Student: The target is a DUF6957 domain-containing protein from Pseudomonas: MVNELLEHVFYGPGHMLPGSGLDDELLLAAAREEFNGQQYRVVREWLILDVMVSEDFERLVSARGLQPAILFSQRVIFDSTGIKQGGVLLSGFMRHFEDCFFKAEEMVYVLGGRGARKHISMPALKELSKACKAVRQLPI

The starting nanobody, numbered sequentially along its chain, is: QLQLVESGGGLVQAGGSLRLSCTASGSNLDMGWFRQGPGKEREFVAVISRLLRLTYYVDSVKGRFTISRDNAKNTLYLQMNSLKSEDTAVYYCAAGTFISMKFKYWGKGTRVTVSS

This is the structural model for those sequences.
Amino acid sequence: MVNELLEHVFYGPGHMLPGSGLDDELLLAAAREEFNGQQYRVVREWLILDVMVSEDFERLVSARGLQPAILFSQRVIFDSTGIKQGGVLLSGFMRHFEDCFFKAEEMVYVLGGRGARKHISMPALKELSKACKAVRQLPI
Amino acid sequence: QLQLVESGGGLVQAGGSLRLSCTASGSNLDMGWFRQGPGKEREFVAVISRLLRLTYYVDSVKGRFTISRDNAKNTLYLQMNSLKSEDTAVYYCAAGTFISMKFKYWGKGTRVTVSS
């Protein structure tokens, strides 16, 4: 599971960011008030990963109103779609990030607790994606 | 752009009550109260969500203070009962985001002095 590429992502340097300091009960209630009728998830233990891509790829992503950054989380505490995740998640590309709201192309992610923003190489992202899929496919 | 103007401060005896008001123009933001006592850092007191469904208080004021909001009048209130000398502070109205507890707009404050 863990390899040297992933060790650098998890244990390497990053820029610490605050999320919501509310406990789970208040965070879930506040998120429901803010995003009722919309698709959203509330997560903890999160990283924003700036994916190192070519200038050409960055232009393609930017032309869709997106940026080559993704959200990784190890603990999903609410999912408005009702589909259970394995607790581990990778988002689509970022449309906008402000305060504790990571707006991905597919939905809004409400960020609980402290997290970090880091860079990730494409090879490391491929390894992380494989690890996330393996966790979700476990029988438990 | 958004202006917050507090009123209702003054001198009151311990055990007494005061009601603070804060007028705000047309804000679609969550609102709260903070206070700063003599020689102390500014501290959170209470917050109310913009849709009025959620409130949150610092433990030291629970049961004594009530935050409320009249969106039709663009006015935030803080009812302060059973006042203690420790409640002596400049009270600030603030507007921002409940979930992040980030407040972008601040009033200039109203002074509350609780005498023994």
């Amino acid at each position: 599971m863990v390899n040297e590429l992933l060790e650098h992502v998890f244990y390497g340097p990053g820029h610490m960011l605050p999320g919501s300091g509310l406990d789970d009960e208040l965070l879930l209630a506040a998120a429901r008030e803010e995003f009722n009728g919309q698709q959203y998830r509330v997560v903890r233990e999160w990283l924003i990963l700036d994916v190192m891509v070519s200038e050409d790829f960055e232009r393609l992503v930017s032309a869709r109103g997106l940026q080559p950054a993704i959200l990784f989380s190890q603990r999903v505490i609410f999912d408005s779609t009702g589909i259970k995740q394995g607790g581990v998640l990778l988002s689509g590309f970022m449309r906008h990030f402000e305060d504790c709201f990571f707006k991905a192309e597919e939905m809004v992610y409400v960020l609980g607790g402290r997290g970090a923003r880091k860079h990730i190489s494409m090879p490391a992202l491929k390894e992380l994606s494989k690890a996330c899929k393996a966790v979700r496919q476990l029988p438990i | 752009q958004l202006q917050l103007v507090e009123s209702g401060g003054g001198l009151v005896q311990a055990g007494g009550s005061l009601r603070l008001s804060c007028t705000a123009s047309g804000s679609n933001l969550d609102m709260g109260w903070f206070r700063q006592g003599p020689g102390k850092e500014r501290e959170f007191v209470a917050v109310i969500s913009r849709l009025l469904r959620l409130t949150y208080y610092v433990d030291s004021v629970k049961g004594r203070f009530t935050i409320s909001r009249d969106n039709a009048k663009n006015t935030l209130y803080l009812q302060m009962n059973s006042l203690k000398s420790e409640d002596t502070a400049v009270y600030y109205c603030a507007a921002g985001t409940f979930i992040s507890m980030k407040f972008k707009y601040w009033g200039k404050g109203t002074r509350v002095t609780v005498s023994s």

Tutor: Every binding outcome here is a prediction drawn from computed structures of the complex, with nothing measured.

Student: What happens in the first trial, with binder mutations T97N and I99S?

Tutor: The pair is computed to be strongly unfavorable. Originally, binder T97 rests against target F101, while binder I99 contacts target A30, C100 and F101 and makes a backbone hydrogen bond to target S20. The variant cannot be placed reliably. Small, polar serine may suit that nonpolar patch poorly, but the two effects are not separated.

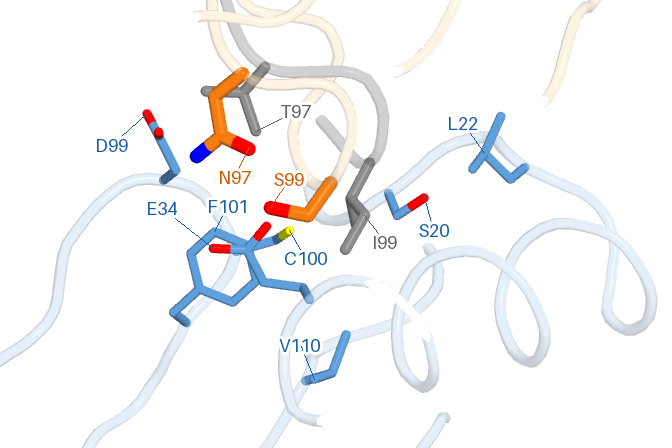
T97N and I99S are overlaid on the earlier pose near target S20, C100 and F101, with old side chains gray, new ones orange and target residues blue. Throughout, dashed lines are the polar contacts of just the one model drawn; only those that persist from model to model count as bonds in the text.

Student: What about R53T, S100T and K102R?

Tutor: These are computed to be unfavorable, so the start remains the incumbent. Binder residue 53 trades packing for a hydrogen bond to target E33. The threonine at 100 sits closer against target D99, and the arginine at 102 preserves the salt bridge there. Binder I99 gains target L27 and A31, but binder T97 loses target F101, so the contacts give no clear explanation.

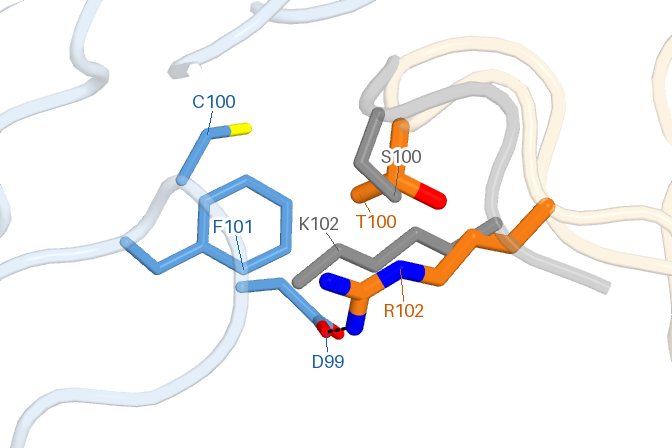
S100T and K102R appear beside target D99, C100 and F101.

Student: How do L54V and F98M fare?

Tutor: They are computed to be favorable, and both enter the incumbent. The shorter valine keeps target A29 but releases A30, which methionine takes up in place of phenylalanine's contact with target L22. Binder R50 gains a backbone hydrogen bond to target E33, while binder I99 loses target C100. The two new side chains may fit this helix better together.

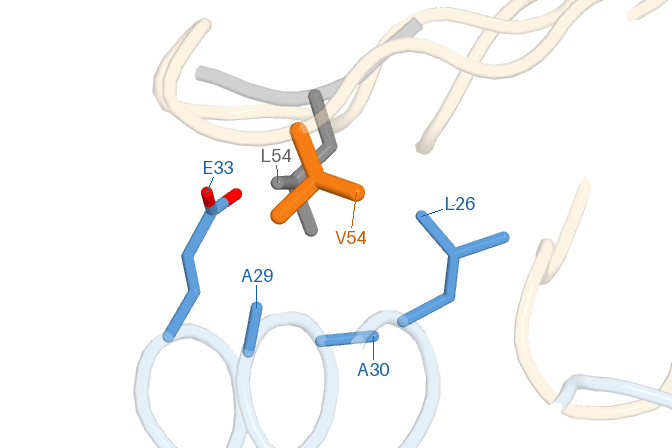
L54V is shown with target L26, A29, A30 and E33.

Student: And D30N with I99L?

Tutor: That trial is computed to be strongly unfavorable. Asparagine removes a negative charge near target E33, which would ordinarily help. Leucine retains isoleucine's contacts and adds target A31 and E34, but binder M98 loses target A30. Leucine's different branching may disturb its neighbor, though neither mutation is tested alone.

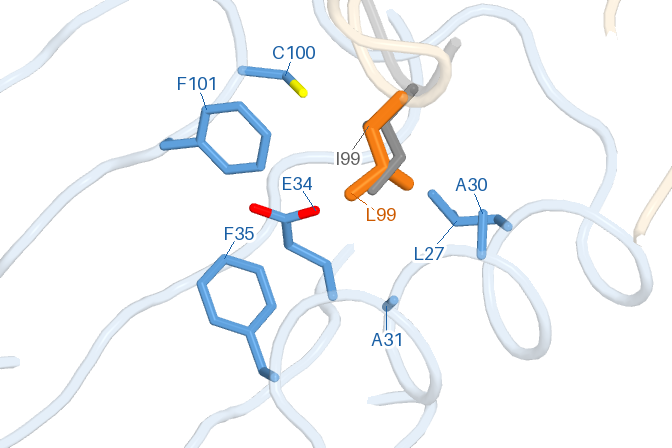
I99L is drawn among target A30, A31, E34 and F101.

Student: What comes of V54S and M98L?

Tutor: They are computed to be unfavorable by a wide margin. Serine only grazes the helix where valine sat against target A29, and leucine meets target L22 instead of A30. Giving up nonpolar cover on both alanines is a plausible cost.

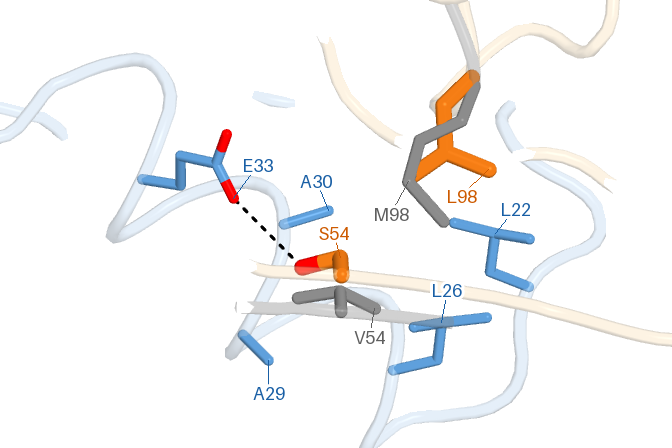
V54S and M98L appear with target L22, A29 and A30.

Student: Suppose the mutations are R50K, V54L and S100T?

Tutor: The set is computed to be unfavorable. Lysine keeps the salt bridge to target E34, but the backbone hydrogen bond to target E33 disappears. Threonine extends from target D99 to C100 and F101. Leucine reaches target A30 again as binder M98 loses it, suggesting that positions 54 and 98 compete for space.

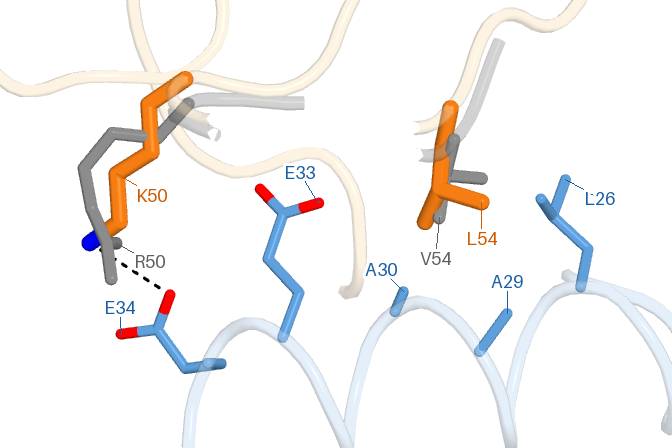
V54L and R50K are shown near target A29, A30, E33 and E34.

Student: What do L51Y, Y56M and T97N do?

Tutor: This combination is computed to be favorable and becomes the incumbent. Tyrosine at 51 keeps the same contacts with target E33. Flexible methionine at 56 spans target L22 and L26, where the old ring met only L26. Asparagine stays against target F101 and adds a hydrogen bond to target E34, which binder R50 now also leans on. No mutation earns sole credit, but T97N's presence here points suspicion at I99S in the first trial.

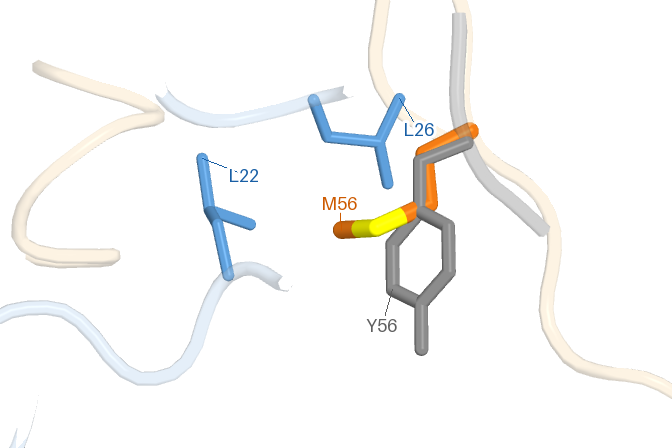
Y56M is drawn beside target L22 and L26.

Student: How does R50T with S100N compare?

Tutor: It is computed to be strongly unfavorable. Threonine retains the backbone hydrogen bond to target E33 but loses arginine's packing and salt bridge with target E34. Residue 100 switches from packing to hydrogen bonding with target D99, and binder N97 loses target F101. Removing a positive charge beside two glutamates probably contributes.

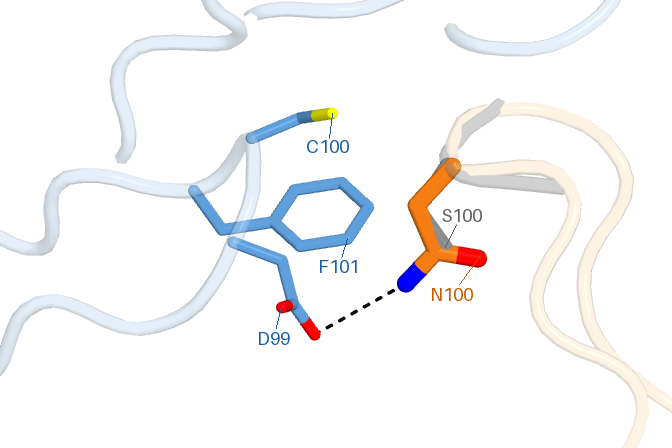
S100N appears with target D99, C100 and F101.

Student: And T55W together with I99Q?

Tutor: Those are computed to be highly unfavorable, with no dependable placement of the binder. In the incumbent, T55 only brushes target L26, whereas I99 nestles among target L27, A30, A31 and F101. A polar amide may be costly there, although bulky tryptophan could also interfere.

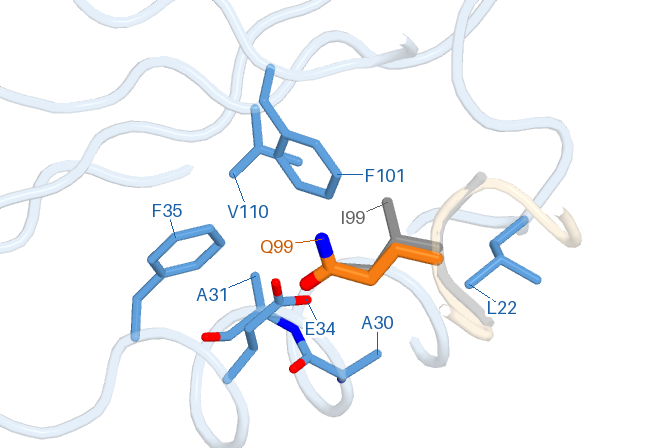
I99Q is overlaid on the earlier pose near target A30, A31 and F101.

Student: What is the result for M56I and N97L?

Tutor: Together they are computed to be strongly unfavorable. Isoleucine still touches target L22 and L26. Leucine keeps target F101, but its side chain cannot hydrogen bond to target E34. Binder R50, R53 and M98 also lose contacts with target E34, E33 and A30, respectively, so the disturbance seems to spread along the helix.

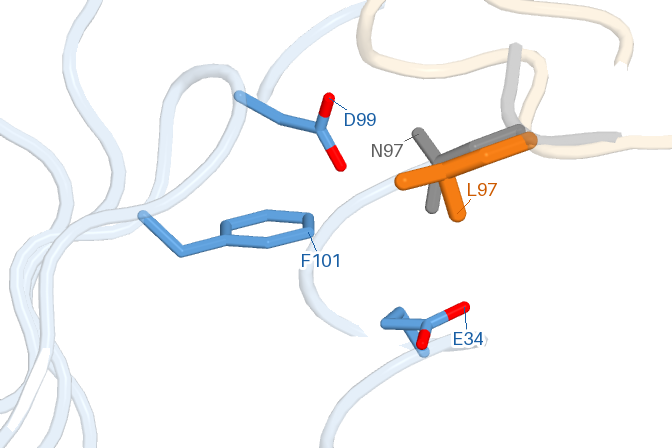
N97L is shown with target E34, D99 and F101.

Student: What about I99L paired with S100V?

Tutor: This pairing is computed to be very unfavorable. Binder I99 had its nonpolar cluster and binder S100 lay against target D99, but the variant's pose is too uncertain to assign contacts. Both trials containing I99L fare badly, suggesting that shape matters there as well as hydrophobicity.

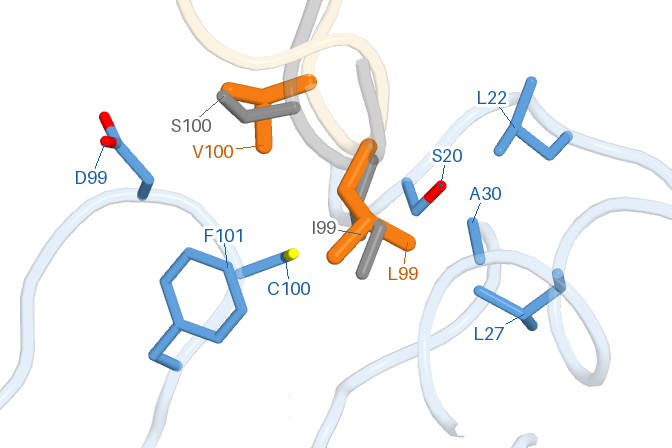
I99L and S100V appear near target L27, A30, D99 and F101.

Student: How do S49R and R53F turn out?

Tutor: They are computed to be strongly unfavorable. Arginine replaces serine's hydrogen bond to target E33 with salt bridges to E33 and E34, and also contacts target A30. Binder L52 picks up target E33, but residue 53 lets go of it, and binder R50, V54 and M98 all lose packing. The new salt bridges may come at the price of crowding the surrounding interface.

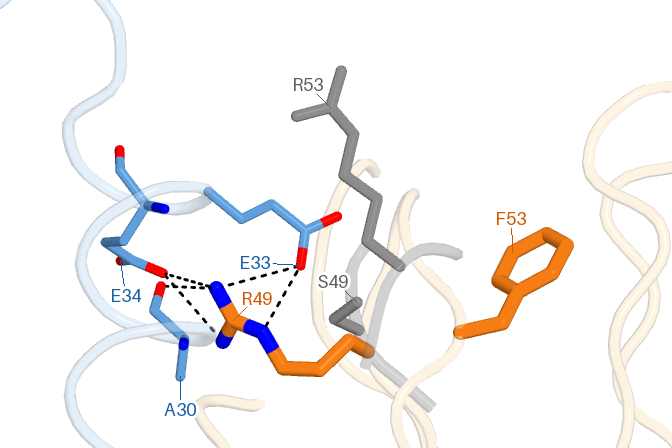
S49R and R53F are drawn with target A30, E33 and E34.

Student: What does L52G do alone?

Tutor: It is computed to be favorable and joins the incumbent. Leucine and glycine both scarcely reach target E33, so the contacts do not explain the gain. Glycine's backbone freedom might help the loop settle, but that is conjecture.

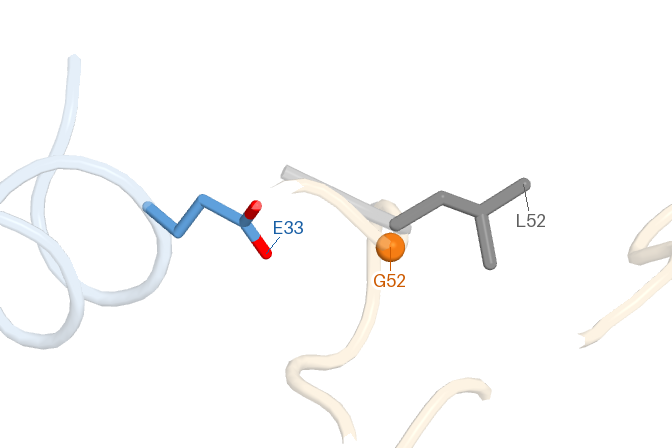
L52G is shown near target E33.

Student: And M98H?

Tutor: Histidine is computed to be strongly unfavorable. It still meets target A30, but binder R50 loses its backbone hydrogen bond to target E33, and binder I99 loses target L27 and V110. A rigid, polar ring probably accommodates its neighbors less well than methionine does.

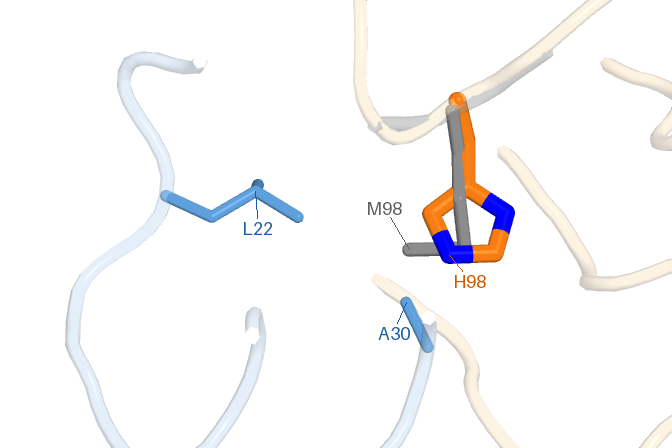
M98H appears beside target L22 and A30.

Student: What happens with S49L?

Tutor: The mutation is computed to be unfavorable by a large margin. Leucine presses against target A30 and E33, sacrificing serine's hydrogen bond to E33, and binder M98 shifts from target A30 to L22. As with arginine, a larger residue at 49 seems to push methionine off the helix.

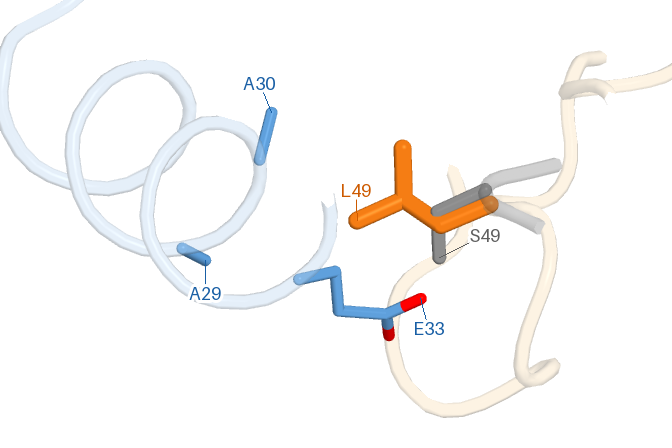
S49L is drawn with target A29, A30 and E33.

Student: How about Y51N?

Tutor: It is computed to be roughly neutral, so the incumbent keeps tyrosine. Asparagine preserves the packing and backbone hydrogen bond with target E33, although binder R53 loses its packing there. Leucine, tyrosine and asparagine all make these contacts, suggesting that side chain identity matters little at 51.

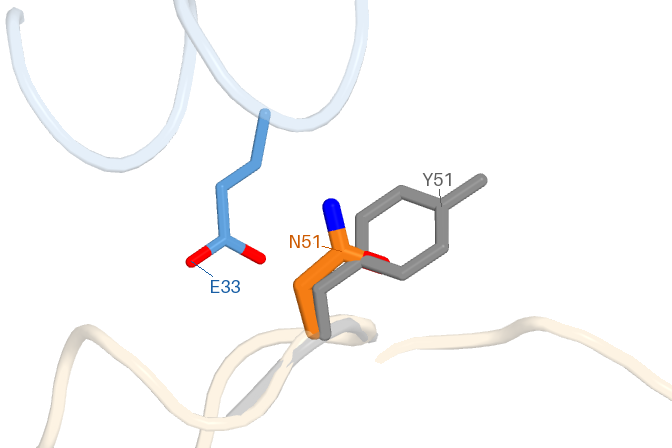
Y51N is shown beside target E33.

Student: And I99A with K104R?

Tutor: That pair is computed to be unfavorable. Alanine retains the backbone hydrogen bond to target S20 but loses all of isoleucine's packing on target L27, A30, A31, F101 and V110. Neither residue at 104 touches the target consistently, making the shortened side chain at 99 the likelier cause.

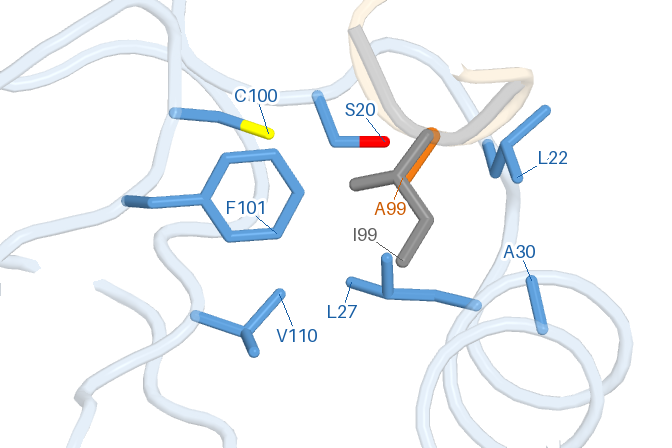
I99A appears among target S20, L27, A30, F101 and V110.

Student: Which design is best overall?

Tutor: The incumbent carrying L51Y, L52G, L54V, Y56M, T97N and F98M is computed to be far more favorable than the start, with a confidently predicted interface: QLQLVESGGGLVQAGGSLRLSCTASGSNLDMGWFRQGPGKEREFVAVISRYGRVTMYVDSVKGRFTISRDNAKNTLYLQMNSLKSEDTAVYYCAAGNMISMKFKYWGKGTRVTVSS

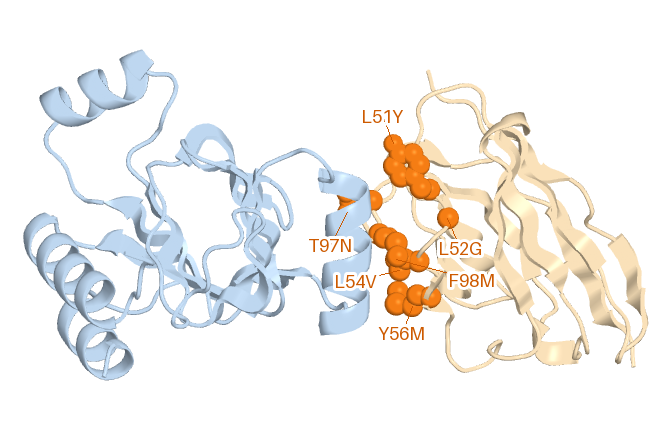
The whole final complex shows the target in pale blue and the binder in pale orange, with side chains that differ from the start as orange spheres.

Student: What does this target want from a binder?

Tutor: The predictions favor closely fitted nonpolar side chains. Binder I99 lies among target L27, A30, A31, F101 and V110, and every replacement fares worse, though always alongside another mutation. Binder V54 and M98 cover target A29 and A30, while binder M56 spans target L22 and L26.

They also favor polar partners for the target's acidic residues. Target E33 takes hydrogen bonds from the binder's small S49 and, through backbone interactions, from positions 50, 51 and 53. Target E34 pairs with the binder's positive R50 and the amide of N97, and target D99 with binder K102. Binder position 51 tolerates variety, and 52 prefers glycine to leucine.

The predictions argue against bulk at 49 and histidine at 98 and, less directly, against serine at 54, leucine at 97, or replacing R50 or I99. Added contacts tend not to pay when they dislodge a neighbor's packing.